# Reshaping an antibody against an RQC P-site tRNA stabilizing factor

The surface this antibody covered centred on a loop of basic residues and isoleucines, flanked by a helix and a hydrophobic stretch of strand and loop. It belonged to the RQC P-site tRNA stabilizing factor of a Clostridiales bacterium. All structures and binding effects here are model predictions, and experiments might show otherwise.

Target sequence: MRIDKFLKVSRIIKRRTIANEAADNGRISVNGKVVKPSYDIKINDIVEIKFGDQTSKFKITAIPTKQSVRTDEVAEMID

Starting antibody Fv: VH: QVQLVQSGAELKKPGSSVKVSCKASGYDFTGLFMNWVKQAPGQGLEWIGRINTYSGKTHYNQDFKDKATLTVDKSTNTAYMELSSLRSEDTAVYYCARSDIFIIDDWGQGTLVTVSS VL: DIQMTQSPSTLSASVGDRVTITCKASENTYSPLSWYQQKPGKAPKLLIYGNSYLETGVPSRFSGSGSGTDFTLTISSLQPDDFATYYCGQRTSSSYTFGQGTKVEVK

Numbering runs sequentially along each chain. Antibody residues are marked heavy-chain or light-chain, and unmarked residues are the target's. Each mutant was built on the current lead, initially the starting antibody, and compared with it.

## 1. CDR-H1, CDR-L2 and CDR-L3

Swapping in heavy-chain Thr30Glu and light-chain Gly50Phe/Tyr53Met/Arg91Tyr gave a much weaker predicted binder. Light-chain Tyr53 had lain against Thr17, Ile18 and Glu21, hydrogen-bonding to the last, whereas methionine held no lasting contact. Light-chain Phe50 reached Ile18 and Glu21 instead, but lacked a hydroxyl to replace that bond. Heavy-chain position 30 let go of Arg11 and Arg70, and light-chain Tyr91 only grazed Phe51. With so many losses, no single cause stood out.

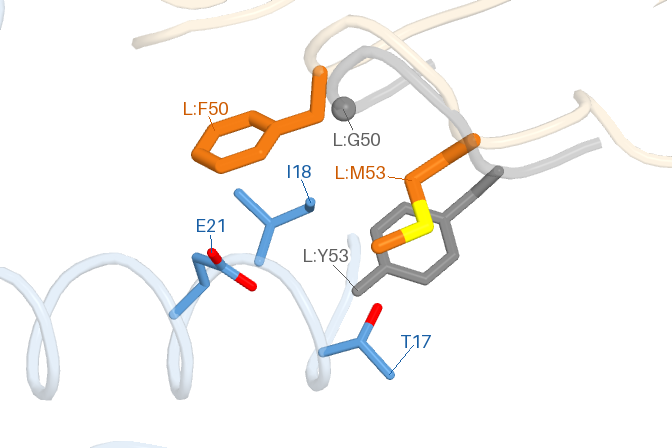
Light-chain Tyr53Met/Gly50Phe beside Thr17, Ile18 and Glu21, with old side chains gray, new ones orange and target residues blue. Throughout, dashed lines are the polar contacts of just the one model drawn; the text counts only contacts that most of the models share.

## 2. CDR-H3 and CDR-L1

Heavy-chain Asp100Arg with light-chain Tyr30Phe was predicted to bind far worse than the current lead. The mutant could not be placed reliably on the target. Heavy-chain Asp100 had nestled against Ile13 and Lys14 and hydrogen-bonded to the Lys14 backbone, so arginine plausibly brought unwelcome bulk and positive charge to a basic loop. The light-chain change removed a hydroxyl near Arg27.

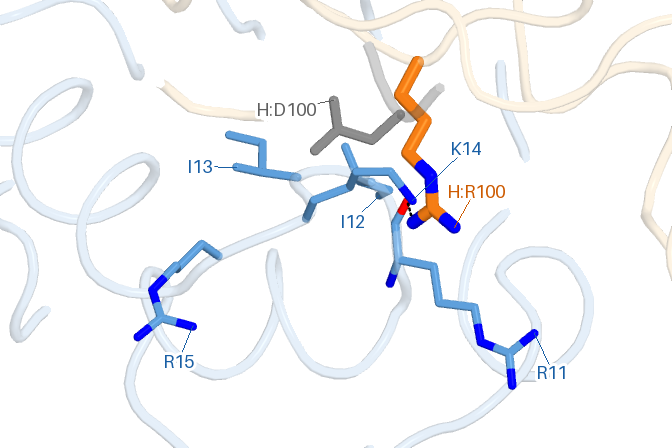
Heavy-chain Asp100Arg beside target residues Arg11 to Arg15.

## 3. CDR-H1 and CDR-L1

Heavy-chain Gly31Asp with light-chain Tyr30Gly probably left the antibody binding more tightly, according to the model. Heavy-chain position 31 traded a backbone hydrogen bond to Thr71 for a salt bridge with Arg11, which heavy-chain Asp28 now also paired with. Light-chain Gly30 kept its backbone bond to Arg27 without the ring. Better charge matching may have outweighed the backbone bonds lost from CDR-H1. This mutant became the current lead.

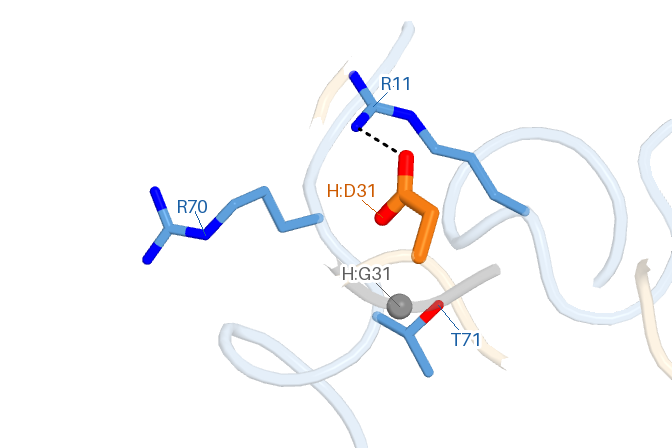
Heavy-chain Gly31Asp with Arg11, Arg70 and Thr71.

## 4. CDR-L3

The light-chain Arg91Leu/Ser93Thr mutant's predicted affinity sank below that of the current lead. Leucine still rested on Phe51, as arginine had, while threonine met Gly52 where serine had met Gln54. Light-chain Thr29 lost its backbone bond with Gly52, and light-chain Tyr53 no longer pressed against Glu21, suggesting that the light chain sat less snugly.

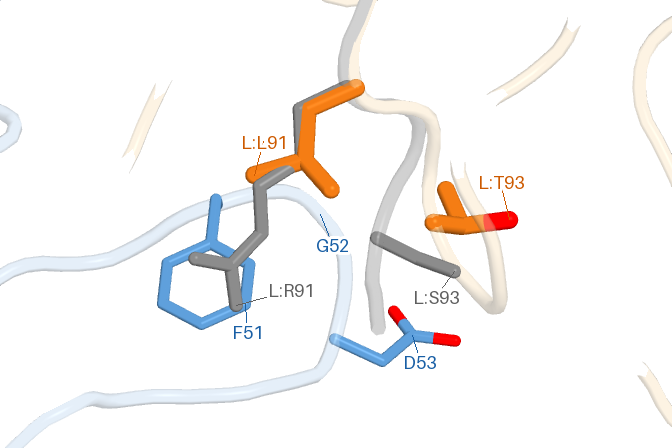
Light-chain Arg91Leu/Ser93Thr near Phe51, Gly52 and Asp53, with the earlier antibody overlaid on the new pose.

## 5. The CDR-H3 tip

With heavy-chain Ile101Leu/Phe102Leu swapped in, the antibody ended up a stronger predicted binder. Heavy-chain Leu101 preserved the backbone bond with Ile12 and the contacts with Ile12, Ile13, Ile49 and Ser56. Heavy-chain Leu102 kept Ile13 and Phe51 but gave up Ile18 and Ile49, while light-chain Thr29 gained a backbone bond to Arg27. The contacts did not clearly explain the gain, though leucines may have fitted this hydrophobic patch more comfortably. Both changes were carried forward.

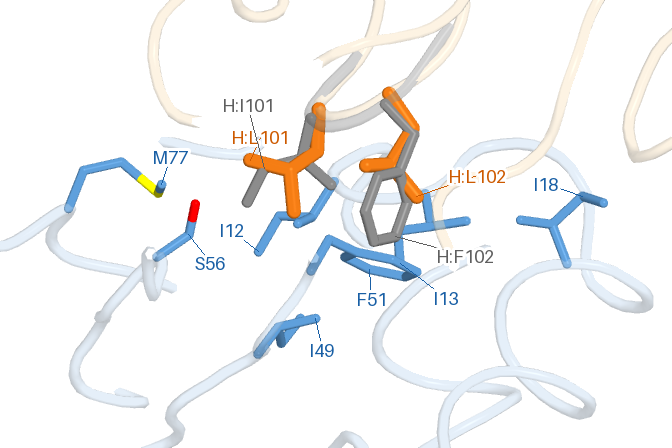
Heavy-chain Ile101Leu/Phe102Leu among Ile12, Ile13, Ile18, Ile49 and Phe51.

## 6. CDR-H3

Against the current lead, heavy-chain Asp100Leu/Leu102Met came out far worse in predicted binding. No trustworthy complex emerged. Leucine resembles aspartate in shape, but its side chain could neither hydrogen-bond to the Lys14 backbone nor offset the loop's charge. That seemed a likelier cause than placing methionine, another hydrophobic residue, near Ile13 and Phe51.

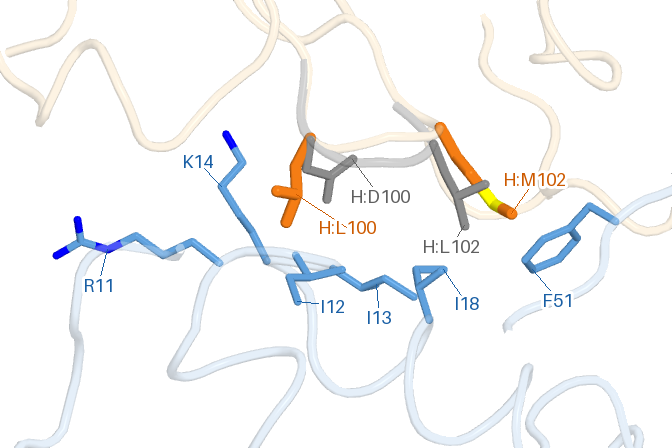
Heavy-chain Asp100Leu/Leu102Met overlaid on the earlier pose, near Ile13, Lys14 and Phe51.

## 7. CDR-H1, CDR-H2 and CDR-L3

Heavy-chain Thr30Glu/Thr53Leu/Ser55Asn with light-chain Thr92Val likely tightened binding in the model. Heavy-chain Glu30 bonded to Arg11 through its backbone, where threonine had only brushed Arg70 and Asp72. Heavy-chain Leu53 stayed clear of the target, heavy-chain Asn55 skimmed Met77, and light-chain Val92 skimmed Phe51 and Gly52.

The gain may have been indirect: heavy-chain Asp31 added a salt bridge with Lys14, and heavy-chain Tyr54 gained contact with Arg70 and a hydrogen bond to the Thr71 backbone. Heavy-chain Thr30Glu had also appeared in mutant 1, so it guaranteed nothing by itself. All four changes entered the current lead.

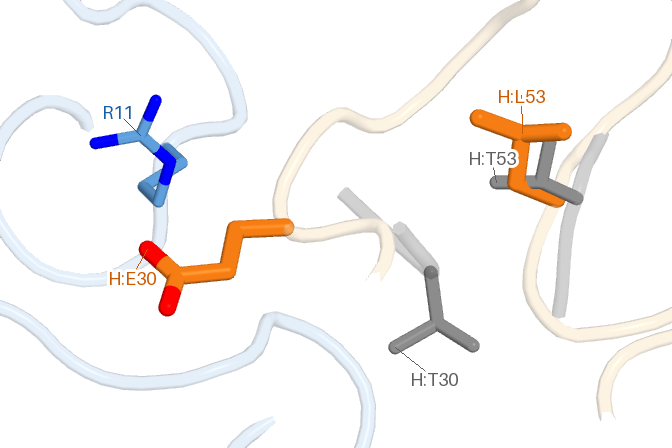
Heavy-chain Thr30Glu/Thr53Leu and Arg11, with the earlier antibody overlaid on the new pose.

## 8. CDR-H3 and CDR-L1

With heavy-chain Leu101Val and light-chain Ser31Lys, predicted affinity fell far below the current lead's. Valine kept the backbone bond with Ile12 and still touched Ile12 and Ile13, but no longer reached Ile49, Thr55 or Ser56, so it probably underfilled the patch. Light-chain Lys31 retained serine's contact with Phe51, although neighbouring light-chain Thr29 lost hold of Arg27 and Gly52.

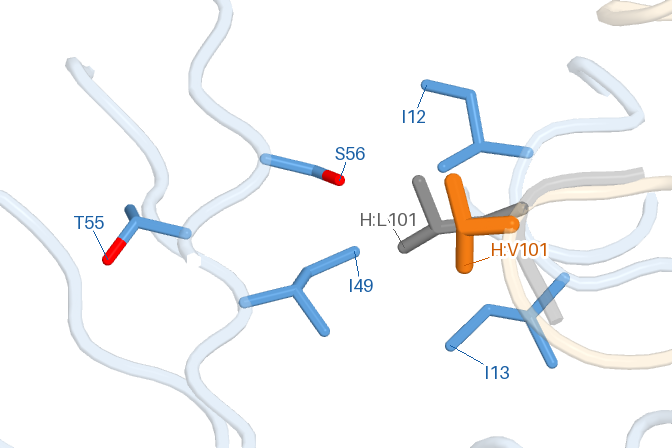
Heavy-chain Leu101Val with Ile12, Ile13, Ile49, Thr55 and Ser56.

## 9. CDR-H3, CDR-L1 and the light-chain framework

Introducing heavy-chain Leu101Val/Ile103Lys and light-chain Ser31Tyr/Tyr49Trp produced a much weaker predicted binder. Its position on the target was too uncertain to read contacts from. Heavy-chain Ile103 and light-chain Tyr49 had both leaned on Arg15 and Ile18, where lysine could repel the arginine and tryptophan could crowd the site. The shorter valine and a bulky tyrosine near Phe51 may also have contributed.

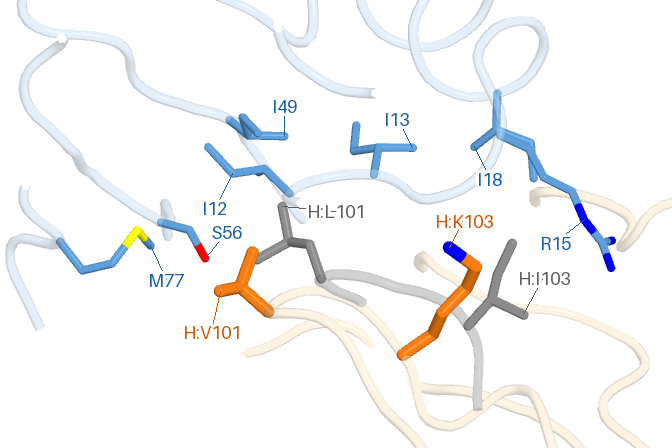
Heavy-chain Leu101Val/Ile103Lys near Ile12, Ile13, Arg15, Ile18 and Ile49.

## 10. CDR-H1, CDR-H2 and CDR-L1

Heavy-chain Asp28Thr/Glu30Thr/Tyr54Asn with light-chain Thr29Ser was predicted to bind worse than the current lead. Heavy-chain Tyr54 had spanned Arg70, Thr71 and Asp72 and bonded to the Thr71 backbone, while the smaller asparagine touched only Asp72. Heavy-chain Thr30 touched Arg11 without the backbone bond, and light-chain Ser29 lost Gly52. Heavy-chain position 28 had no stable contact either way, but CDR-H1 shed two acids near a basic surface, which may have added to the cost.

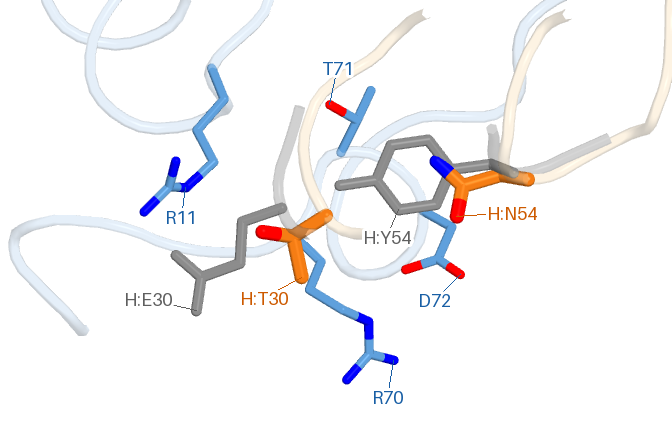
Heavy-chain Glu30Thr/Tyr54Asn with Arg11, Arg70, Thr71 and Asp72.

## 11. CDR-H3

Heavy-chain Asp100Gly/Leu102Phe probably left the antibody binding far less tightly in the model. No dependable binding arrangement was found. Phenylalanine had occupied heavy-chain position 102 in earlier leads, so suspicion fell mainly on glycine, which removed the side chain bonded to the Lys14 backbone and may have loosened CDR-H3.

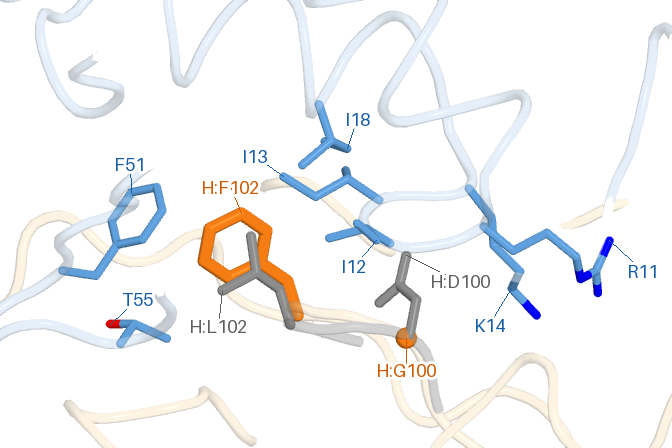
Heavy-chain Asp100Gly/Leu102Phe overlaid on the earlier pose, near Ile12, Ile13, Lys14 and Phe51.

## 12. CDR-H2, CDR-H3 and the CDR-L2 region

The mutant carrying heavy-chain Tyr54Thr/Ile103Trp and light-chain Tyr49Trp/Glu55Asp dropped far below the current lead in predicted affinity. Threonine lost the tyrosine's contact with Arg70 and its bond to Thr71. Both tryptophans still met Arg15 and Ile18, and light-chain Asp55 still paired with Arg15, but heavy-chain Asp105 lost its salt bridge there, perhaps through crowding. The heavy-chain Lys57 bridge to Asp79 also broke, and new bridges to Arg11 and Asp72 apparently did not compensate.

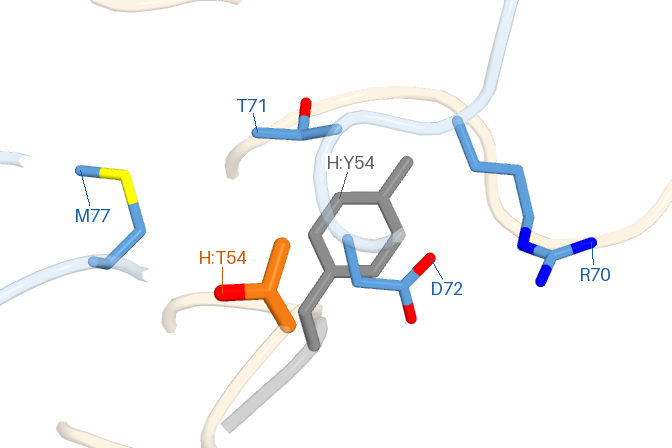
Heavy-chain Tyr54Thr with Arg70, Thr71, Asp72 and Met77.

## 13. CDR-H3 and CDR-L3

Swapping in heavy-chain Asp100Glu and light-chain Ser93Arg made for a much weaker predicted binder. Glutamate preserved the charge and still touched Lys14, yet lost the bond to its backbone and the contacts with Ile12 and Ile13. This suggested that side-chain length mattered here. Light-chain Arg93 formed a salt bridge with Asp53 but gave up serine's hydrogen bonds to the Phe51 and Asp53 backbones, another possible cost.

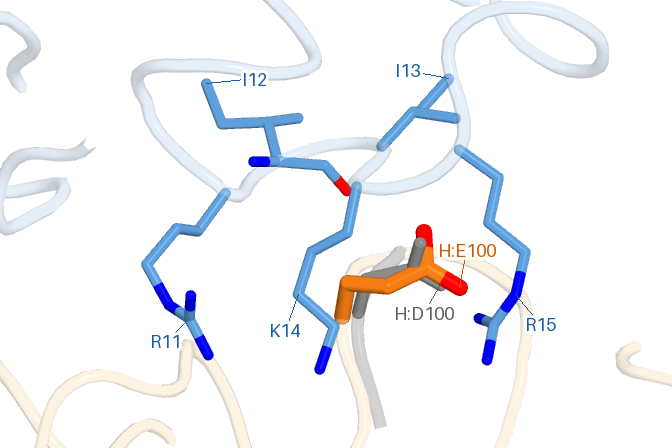
Heavy-chain Asp100Glu beside target residues Arg11 to Arg15.

## 14. CDR-H1 and CDR-H3

Compared with the current lead, heavy-chain Asp31Asn/Asp100Val was far worse in predicted binding. The model settled on no convincing complex. Asparagine could not form the salt bridges that heavy-chain Asp31 had made with Arg11 and Lys14, and valine's side chain could not bond to the Lys14 backbone. Together they likely stripped the basic loop of key partners.

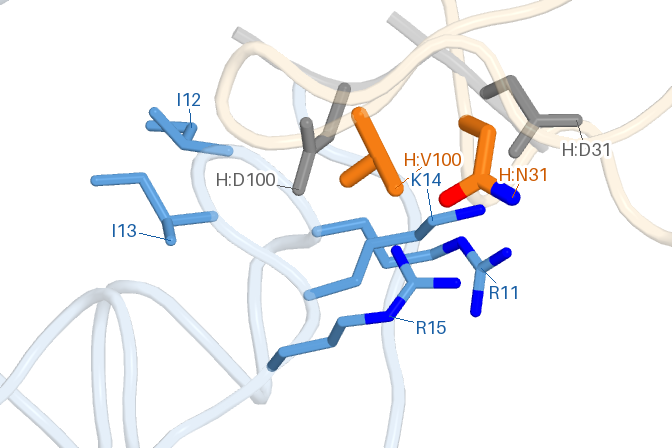
Heavy-chain Asp31Asn/Asp100Val overlaid on the earlier pose, beside Arg11 to Arg15.

## 15. CDR-L1 and CDR-L2

Light-chain Ser31Gly/Gly50Thr probably loosened binding, by the model's estimate. Light-chain position 31 lost its contact with Phe51. Threonine sat against Ile18, which glycine had scarcely reached, but heavy-chain Ile103 lost that same residue, so one contact may simply have displaced another. Heavy-chain Tyr54 also lost its bond to Thr71.

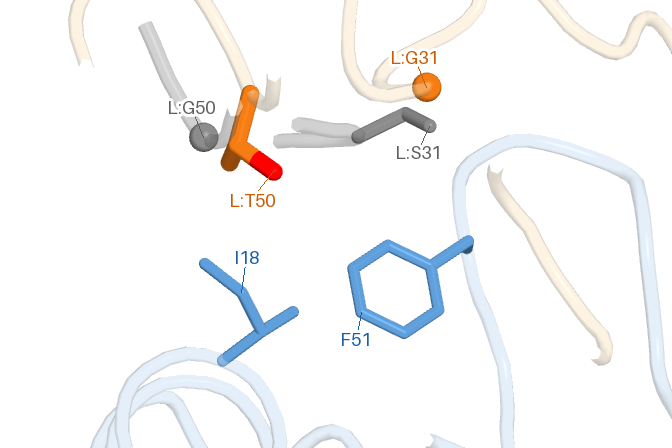
Light-chain Ser31Gly/Gly50Thr with Ile18 and Phe51.

## What the target wanted

The best design was mutant 7, predicted to bind far better than the starting antibody, with a confidently modelled interface. It carried heavy-chain Thr30Glu/Gly31Asp/Thr53Leu/Ser55Asn/Ile101Leu/Phe102Leu and light-chain Tyr30Gly/Thr92Val.

Final antibody Fv: VH: QVQLVQSGAELKKPGSSVKVSCKASGYDFEDLFMNWVKQAPGQGLEWIGRINLYNGKTHYNQDFKDKATLTVDKSTNTAYMELSSLRSEDTAVYYCARSDLLIIDDWGQGTLVTVSS VL: DIQMTQSPSTLSASVGDRVTITCKASENTGSPLSWYQQKPGKAPKLLIYGNSYLETGVPSRFSGSGSGTDFTLTISSLQPDDFATYYCGQRVSSSYTFGQGTKVEVK

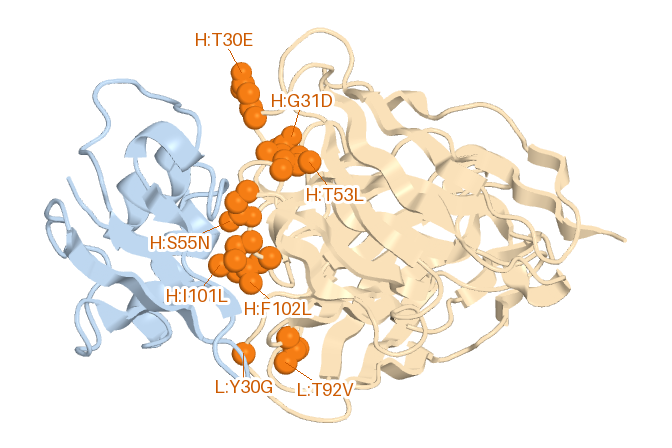
The final complex, with the target pale blue, the antibody pale orange and side chains that differ from the start as orange spheres.

No change was tested alone, so the lessons rest on patterns. The predictions favored acids around the basic loop: heavy-chain Asp31 for Arg11 and Lys14, heavy-chain Asp105 for Lys14 and Arg15, and light-chain Glu55 for Arg15. Above all they favored heavy-chain Asp100, bonded to the Lys14 backbone. Every mutant that replaced it, even with glutamate, fared far worse.

They also favored medium-sized aliphatic residues at heavy-chain positions 101 to 103: leucine reaching from Ile12 to Ile49 and Ser56, leucine against Ile13 and Phe51, and isoleucine against Arg15 and Ile18. At the edges, the best design kept heavy-chain Tyr54 across Arg70 to Asp72, light-chain Tyr53 bonded to Glu21, and light-chain Ser31 and Ser93 along the Phe51 loop.

The predictions argued against adding positive charge or removing acids near the basic loop, shortening heavy-chain Leu101 or Tyr54, and crowding Arg15 and Ile18 with larger side chains.